# Designing a nanobody against a bacterial hemin receptor

The target is a bacterial hemin receptor, or possibly one domain of it: MTPQQTELIQQSFAKVVPIADQAAVLFYDRLFEIAPDVKPMFHDADMAEQRRKLMETLGIVVTGLSRLETVLPAASALAKRHVGYGAKDEHYPIVGSALPWTLEKGLSEAWNPELADAWTTAYGTLSGYMISEAHGAQAAE

The starting binder is a nanobody (VHH): QVQLVESGGALVQPGGSLRLSCAASGFTLSGKVLRWYRQAPGKEREWVAGMMDFASYTSYEDSVKGRFTISRDDARNTVYLQMNSLKPEDTAVYYCNVFDLEEYWGQGTQVTVSS

Computed backbone of the complex, before any changes:
Amino acid sequence: MTPQQTELIQQSFAKVVPIADQAAVLFYDRLFEIAPDVKPMFHDADMAEQRRKLMETLGIVVTGLSRLETVLPAASALAKRHVGYGAKDEHYPIVGSALPWTLEKGLSEAWNPELADAWTTAYGTLSGYMISEAHGAQAAE
Amino acid sequence: QVQLVESGGALVQPGGSLRLSCAASGFTLSGKVLRWYRQAPGKEREWVAGMMDFASYTSYEDSVKGRFTISRDDARNTVYLQMNSLKPEDTAVYYCNVFDLEEYWGQGTQVTVSS
Repeated sequence: MTPQQTELIQQSFAKVVPIADQAAVLFYDRLFEIAPDVKPMFHDADMAEQRRKLMETLGIVVTGLSRLETVLPAASALAKRHVGYGAKDEHYPIVGSALPWTLEKGLSEAWNPELADAWTTAYGTLSGYMISEAHGAQAAE
Repeated sequence: QVQLVESGGALVQPGGSLRLSCAASGFTLSGKVLRWYRQAPGKEREWVAGMMDFASYTSYEDSVKGRFTISRDDARNTVYLQMNSLKPEDTAVYYCNVFDLEEYWGQGTQVTVSS
């Protein structure tokens, strides 16, 4: 992650925040459209709470991008909890497709290839770390 | 040791105002998501208001919009909930919550709105 990519992500996410609930609705609608098999993982979930937690989690991660080492322990804990929910390695690329799609819709005219590259780079780094931590948790158990 | 302590709960008449405080110790509020929940007798705990550090974004449950305001004072390491135009249905124990990918809870403060 470059300092420029971090700034692009933070500036673009600031534009999403005022419509955070709408963006989260779009994300989950898209996620369930492209991967219906993950929907049962949310069967008993309070979706309003899930949407709030999604946007809050993104906010924490986006805020921490300039000091990524401060986010990694919490990201590790998050990854390990998702294993308990049944999340698999192949689910991470599906999220990696749904999230940029959601941001493109939410940012509309402000979305561009440089921004898409920044978000893809950030997600790829985070998801790779989370997959690695999930495998470590399974091995430990 | 991380600790959250709520205060300011009281008995107040309908239409009145209260300001709740949540003092944090053992960590700073910077970079964290700040929330208030409430639990009325016999009901499930419900989210009331939230504040993201990112962009200083605030959000509210529909029934409190325009009446409640979440805020923070970083110098005092304290979260506030200003509650105006209070109604009997606002009667509950109010809980402070801090989220940094893990959740921390206070013990709650009682707010009673009654004639």

The site is a helical surface combining nonpolar target residues, such as Phe13, Val17 and Ile60, with charged ones, including Glu49, Lys53 and Glu56. All three nanobody CDR loops reach it, as do framework residues Tyr37 and Trp47. Numbering is sequential along each chain, with no antibody scheme applied.

All structures and effects on binding are computed, and none has been tested by experiment. Each candidate changes the nanobody and is compared with the parent sequence, the best design so far.

1. D100P and L101Y alter CDR3, where Asp100 grazes target Ile60 and Ala74, and Leu101 packs against target Thr57, Ile60 and Ala74 while its backbone hydrogen-bonds to target Arg81. The modelled interaction gets much weaker, with no reliable pose. Proline may distort the loop, or tyrosine may crowd the site.

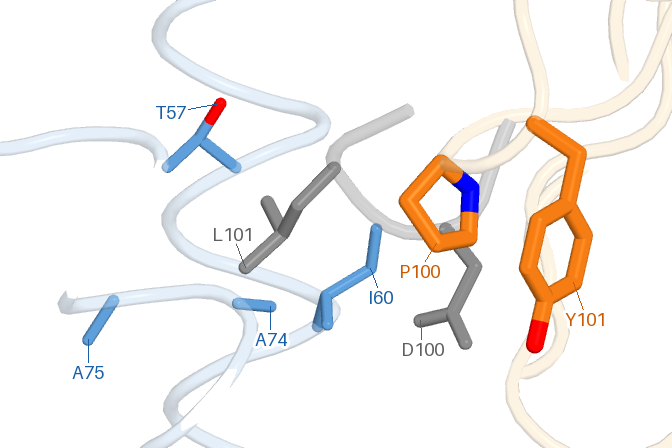
L101Y and D100P overlaid on the parent pose near target Thr57, Ile60, Ala74 and Ala75, with old side chains gray, new ones orange and target residues blue. The close-ups each come from a single predicted structure, whose polar contacts are dashed; the text counts only contacts that most of the models share.

2. E103D shortens a CDR3 side chain that forms a salt bridge with target Lys53 but also lies near target Glu49. The calculation favors it. Aspartate keeps the bridge without approaching Glu49, which probably relieves repulsion, and binder Glu102 now rests on target Ala77. This candidate becomes the parent sequence.

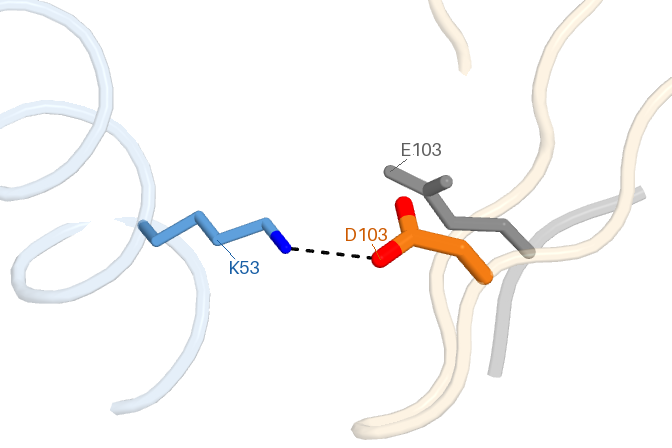
E103D beside target Lys53.

3. D100G removes the side chain that brushes target Ile60 and Ala74. The change is strongly disfavored, and the model finds no dependable pose. Such faint contacts hardly explain the loss; Asp100 may instead support the shape of CDR3, which glycine would loosen.

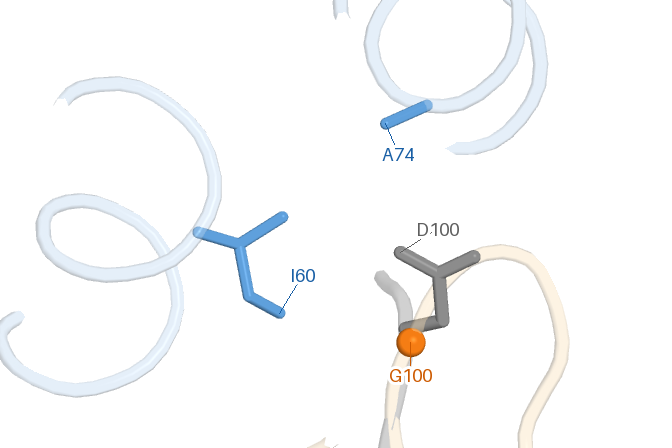
D100G near target Ile60 and Ala74.

4. Y57L replaces a CDR2 ring lying on target Val17, and E102G removes the side chain touching target Ala77. The modelled interaction weakens sharply and the binder's placement becomes uncertain. Reduced packing or a looser CDR3 could be responsible.

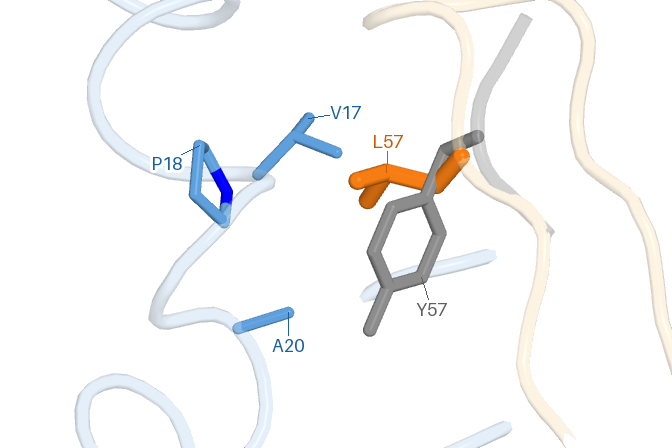
Y57L overlaid on the parent pose near target Val17, Pro18 and Ala20.

5. F54W enlarges the CDR2 ring that sits against target Gln10, Phe13, Ala14, Val17 and Val62, while D100I replaces the aspartate skimming target Ile60 and Ala74. The calculation heavily disfavors the pair and yields no trustworthy pose. Tryptophan may be too bulky, but losing Asp100 could suffice.

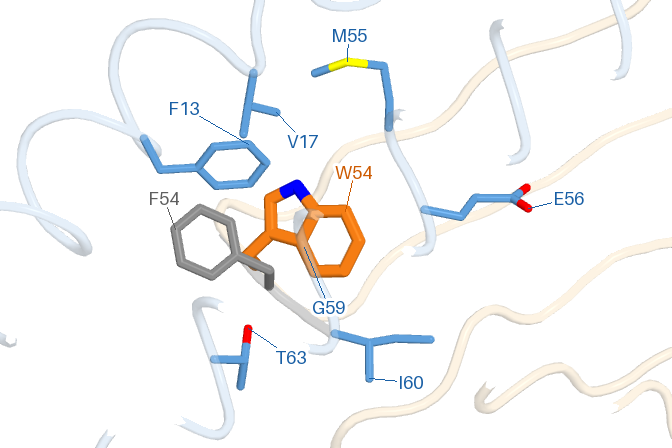
F54W among target Phe13, Val17, Met55, Glu56, Gly59, Ile60 and Thr63.

6. G31D adds a side chain in CDR1, where glycine only just reaches target Ile60 and Thr63, and T58I changes a CDR2 residue without lasting target contact. The modelled interaction gets stronger. Asp31 packs against target Thr63, while Ile58 still makes no steady contact. Binder Ala55 settles onto target Ala14 and Val17, and binder Glu102 eases away from target Ala77. A small reseating of the loops may explain the gain, though neither change is tested alone. Both enter the parent sequence.

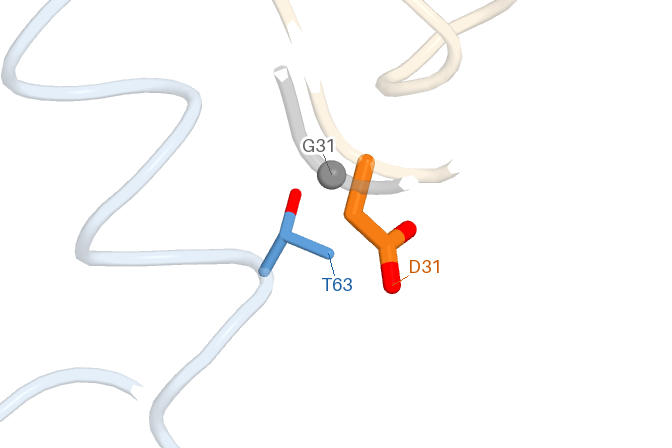
G31D beside target Thr63.

7. Y57D replaces the ring on target Val17, and D100M replaces the aspartate at the edge of target Ile60 and Ala74. This candidate is strongly disfavored by the calculation. Asp57 still meets Val17, and Met100 packs on Ile60, so firmer contact alone does not make a better design. Placing a charge against nonpolar Val17 may be costly, as may the loss of Asp100.

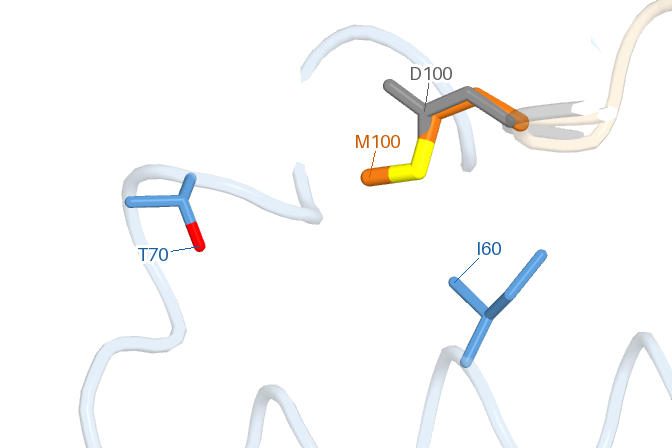
D100M near target Ile60 and Thr70.

8. L29F enlarges a CDR1 residue with no steady target contact, and E102G removes a side chain that now grazes target Ala77 and Arg81. The modelled interaction becomes far weaker, without a settled pose. The contacts offer little explanation, so disturbed loop structure is a possibility.

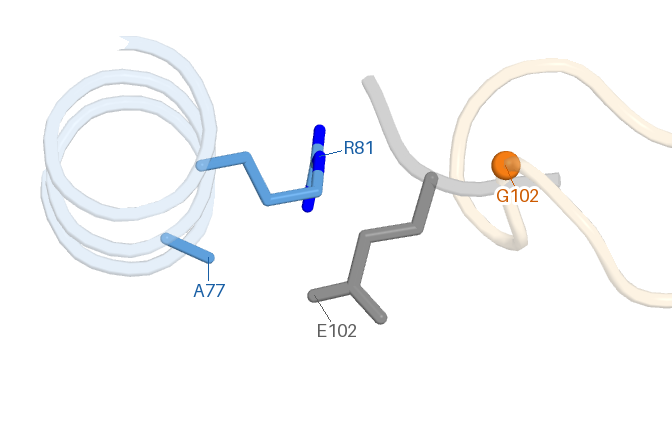
E102G overlaid on the parent pose near target Ala77 and Arg81.

9. R35Y replaces an arginine that forms a salt bridge with target Glu56 while sitting near the like charge of target Lys53. F99I replaces a CDR3 ring packed against target Lys53, Glu56, Thr57 and Ile60. The calculation disfavors the pair by a wide margin and cannot place the binder reliably. Tyrosine may fit poorly at 35, or isoleucine may cover too little surface at 99.

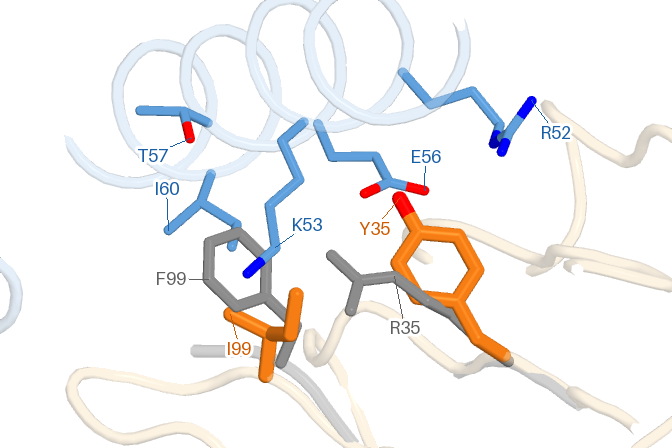
R35Y and F99I overlaid on the parent pose near target Arg52, Lys53, Glu56, Thr57 and Ile60.

10. V33W and L101F put rings in place of Val33, which touches target Glu56 and Ile60, and Leu101, which touches target Thr57, Ile60 and Ala74. The modelled interaction is greatly weakened and no convincing pose emerges. Both positions adjoin target Ile60, where the combined bulk may not fit.

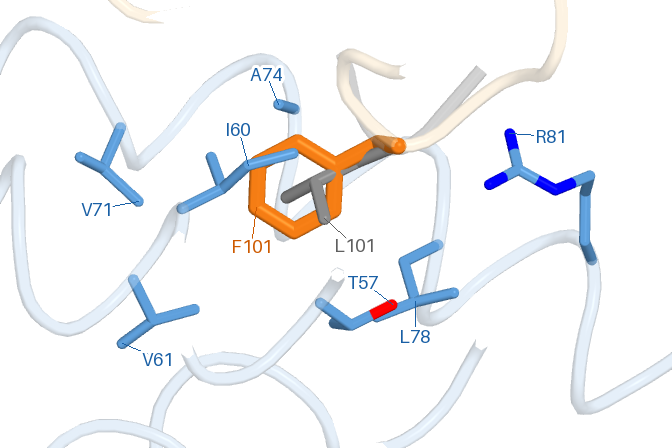
L101F among target Thr57, Ile60, Val61, Val71, Ala74, Leu78 and Arg81.

11. R35F removes the salt bridge to target Glu56, and F54W enlarges the ring on the target patch around Phe13 and Val17. The candidate is heavily disfavored, leaving the pose unresolved. Either new ring could cause crowding.

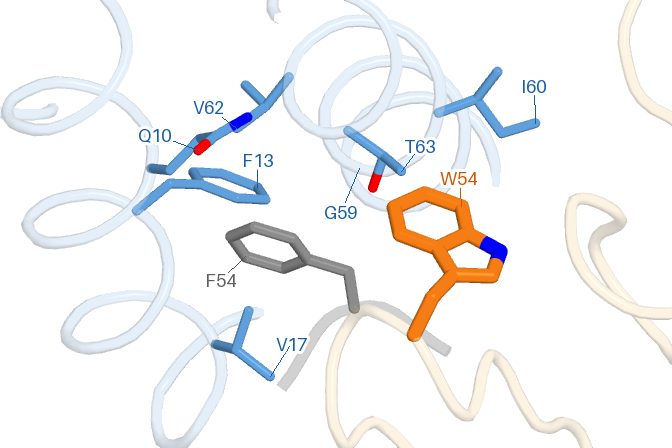
F54W overlaid on the parent pose near target Gln10, Phe13, Val17, Gly59, Ile60, Val62 and Thr63.

12. V33H replaces the valine against target Glu56 and Ile60, and Y57W enlarges the ring on target Val17. The modelled interaction strengthens. His33 packs on Glu56, while Trp57 spans target Phe13, Val17 and Met55. Binder Met52 gains contact with target Ile60, and binder Phe54 leaves target Val62. Broader nonpolar coverage by tryptophan is a plausible reason, although histidine may also suit its acidic neighbor. Both changes join the parent sequence.

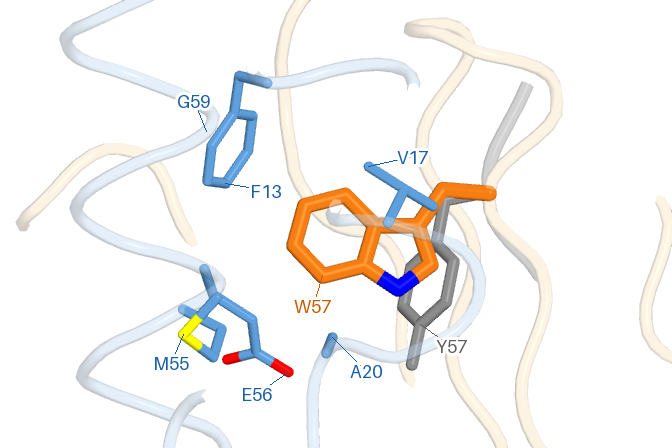
Y57W among target Phe13, Val17, Ala20, Met55, Glu56 and Gly59.

13. D100G removes the side chain brushing target Ile60, and L101V shortens the one packed against target Thr57, Ile60 and Ala74. The calculation strongly disfavors this candidate and gives no reliable pose. D100G alone had a similar effect in candidate 3, so the cost of valine is unknown.

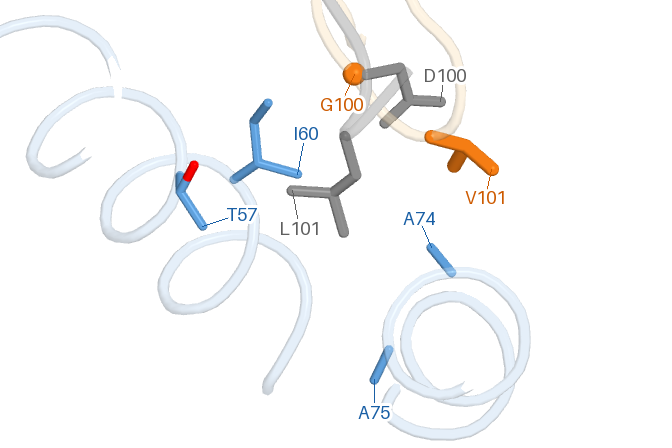
L101V and D100G overlaid on the parent pose near target Thr57, Ile60, Ala74 and Ala75.

14. S56D adds a charge at a CDR2 position without steady target contact. The modelled interaction is essentially unchanged. Aspartate also stays clear of the target, which probably explains the tolerance. Binder Phe54 takes over from Asp31 in touching target Thr63. The parent sequence is retained.

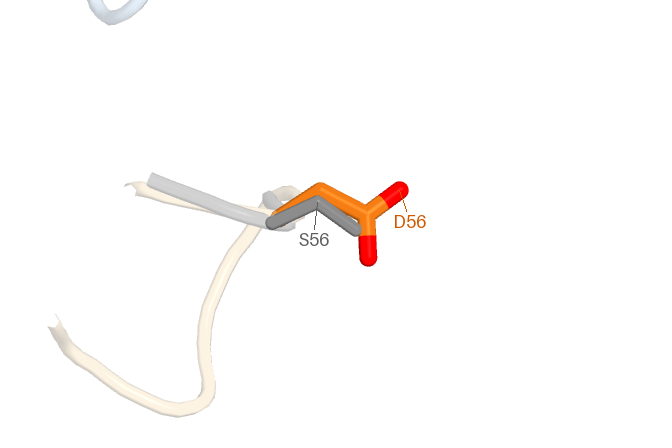
S56D, with no target residue close enough to show.

15. R35S removes the arginine paired with target Glu56 and close to target Lys53, while F54Y adds a hydroxyl to the ring on target Gln10, Phe13, Ala14 and Val17. The calculation rates the candidate about level with the parent sequence, which stays. Ser35 scarcely reaches Glu56. Tyr54 hydrogen-bonds to the backbone of target Gln10 and Ala14 and packs on target Thr63, which binder Asp31 releases. The new bonds and reduced repulsion may offset the lost salt bridge.

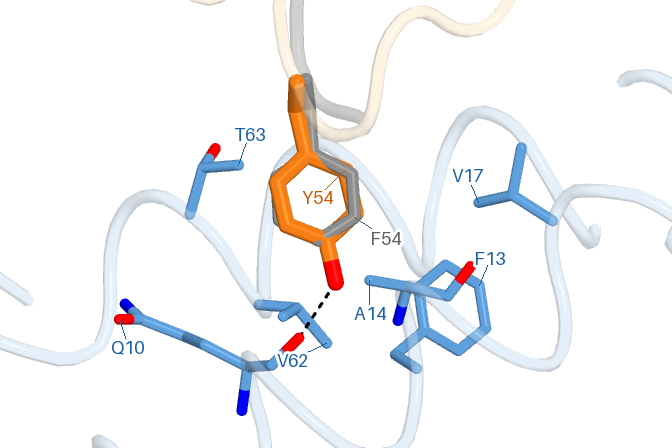
F54Y among target Gln10, Phe13, Ala14, Val17, Val62 and Thr63.

16. A55P replaces the alanine on target Ala14 and Val17, and E102S shortens the glutamate skirting target Ala77 and Arg81. The modelled interaction gets much weaker. Pro55 adds contact with target Phe13, and Ser102 hydrogen-bonds to Arg81. However, binder Phe54 loses target Phe13 and Ala14, and binder Asp31 loses target Thr63. Proline may displace its neighboring ring, though removing Glu102 could also matter.

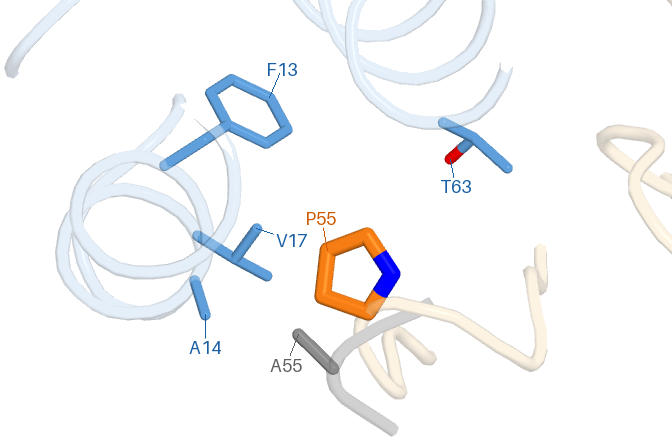
A55P near target Phe13, Ala14, Val17 and Thr63.

17. F99W enlarges the ring against target Lys53, Glu56, Thr57 and Ile60. The calculation shows no clear preference. Tryptophan keeps the packing on Lys53, Glu56 and Ile60 and hydrogen-bonds to Thr57, apparently an even exchange. The parent sequence keeps Phe99.

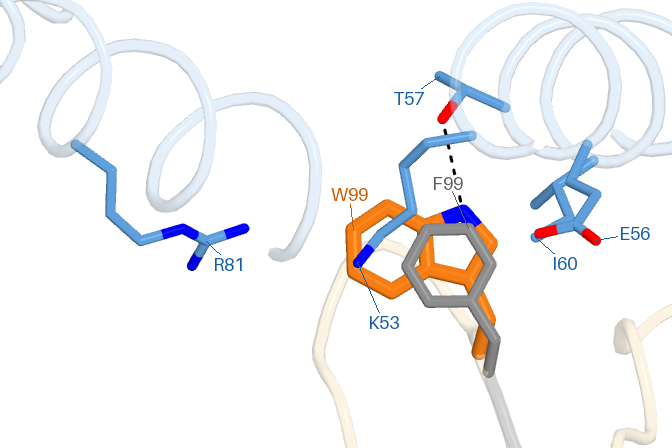
F99W among target Lys53, Glu56, Thr57, Ile60 and Arg81.

The best design is candidate 12, carrying G31D, V33H, Y57W, T58I and E103D. The calculation favors it strongly over the start and models its interface with confidence: QVQLVESGGALVQPGGSLRLSCAASGFTLSDKHLRWYRQAPGKEREWVAGMMDFASWISYEDSVKGRFTISRDDARNTVYLQMNSLKPEDTAVYYCNVFDLEDYWGQGTQVTVSS

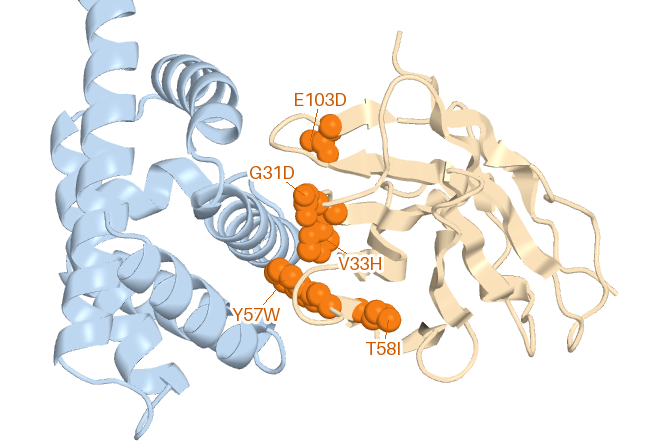
The final complex, with the target pale blue, the binder pale orange and the changed side chains as orange spheres.

For this target, the predictions favor aromatic coverage of the patch around Phe13 and Val17, supplied by binder Phe54 and Trp57 with the small Ala55 between them. Target Ile60 is covered by binder Met52, Leu101 and a ring at 99, either phenylalanine or tryptophan. On the charged side, the short binder Asp103 pairs with target Lys53 while avoiding target Glu49, which hydrogen-bonds to binder Tyr37. Binder Trp47 rests on target Arg52 and Asp31 on target Thr63. Binder His33 and Arg35 meet target Glu56, although serine at 35 is tolerated alongside Tyr54.

The predictions also favor keeping binder Asp100 despite its faint contacts, since every candidate replacing it is strongly disfavored. Other changes to avoid, with less certainty because they appear only in pairs, are rings at binder positions 35 and 101, tryptophan at 33 or 54, proline at 55, and loss of Glu102 or of the rings at 57 and 99.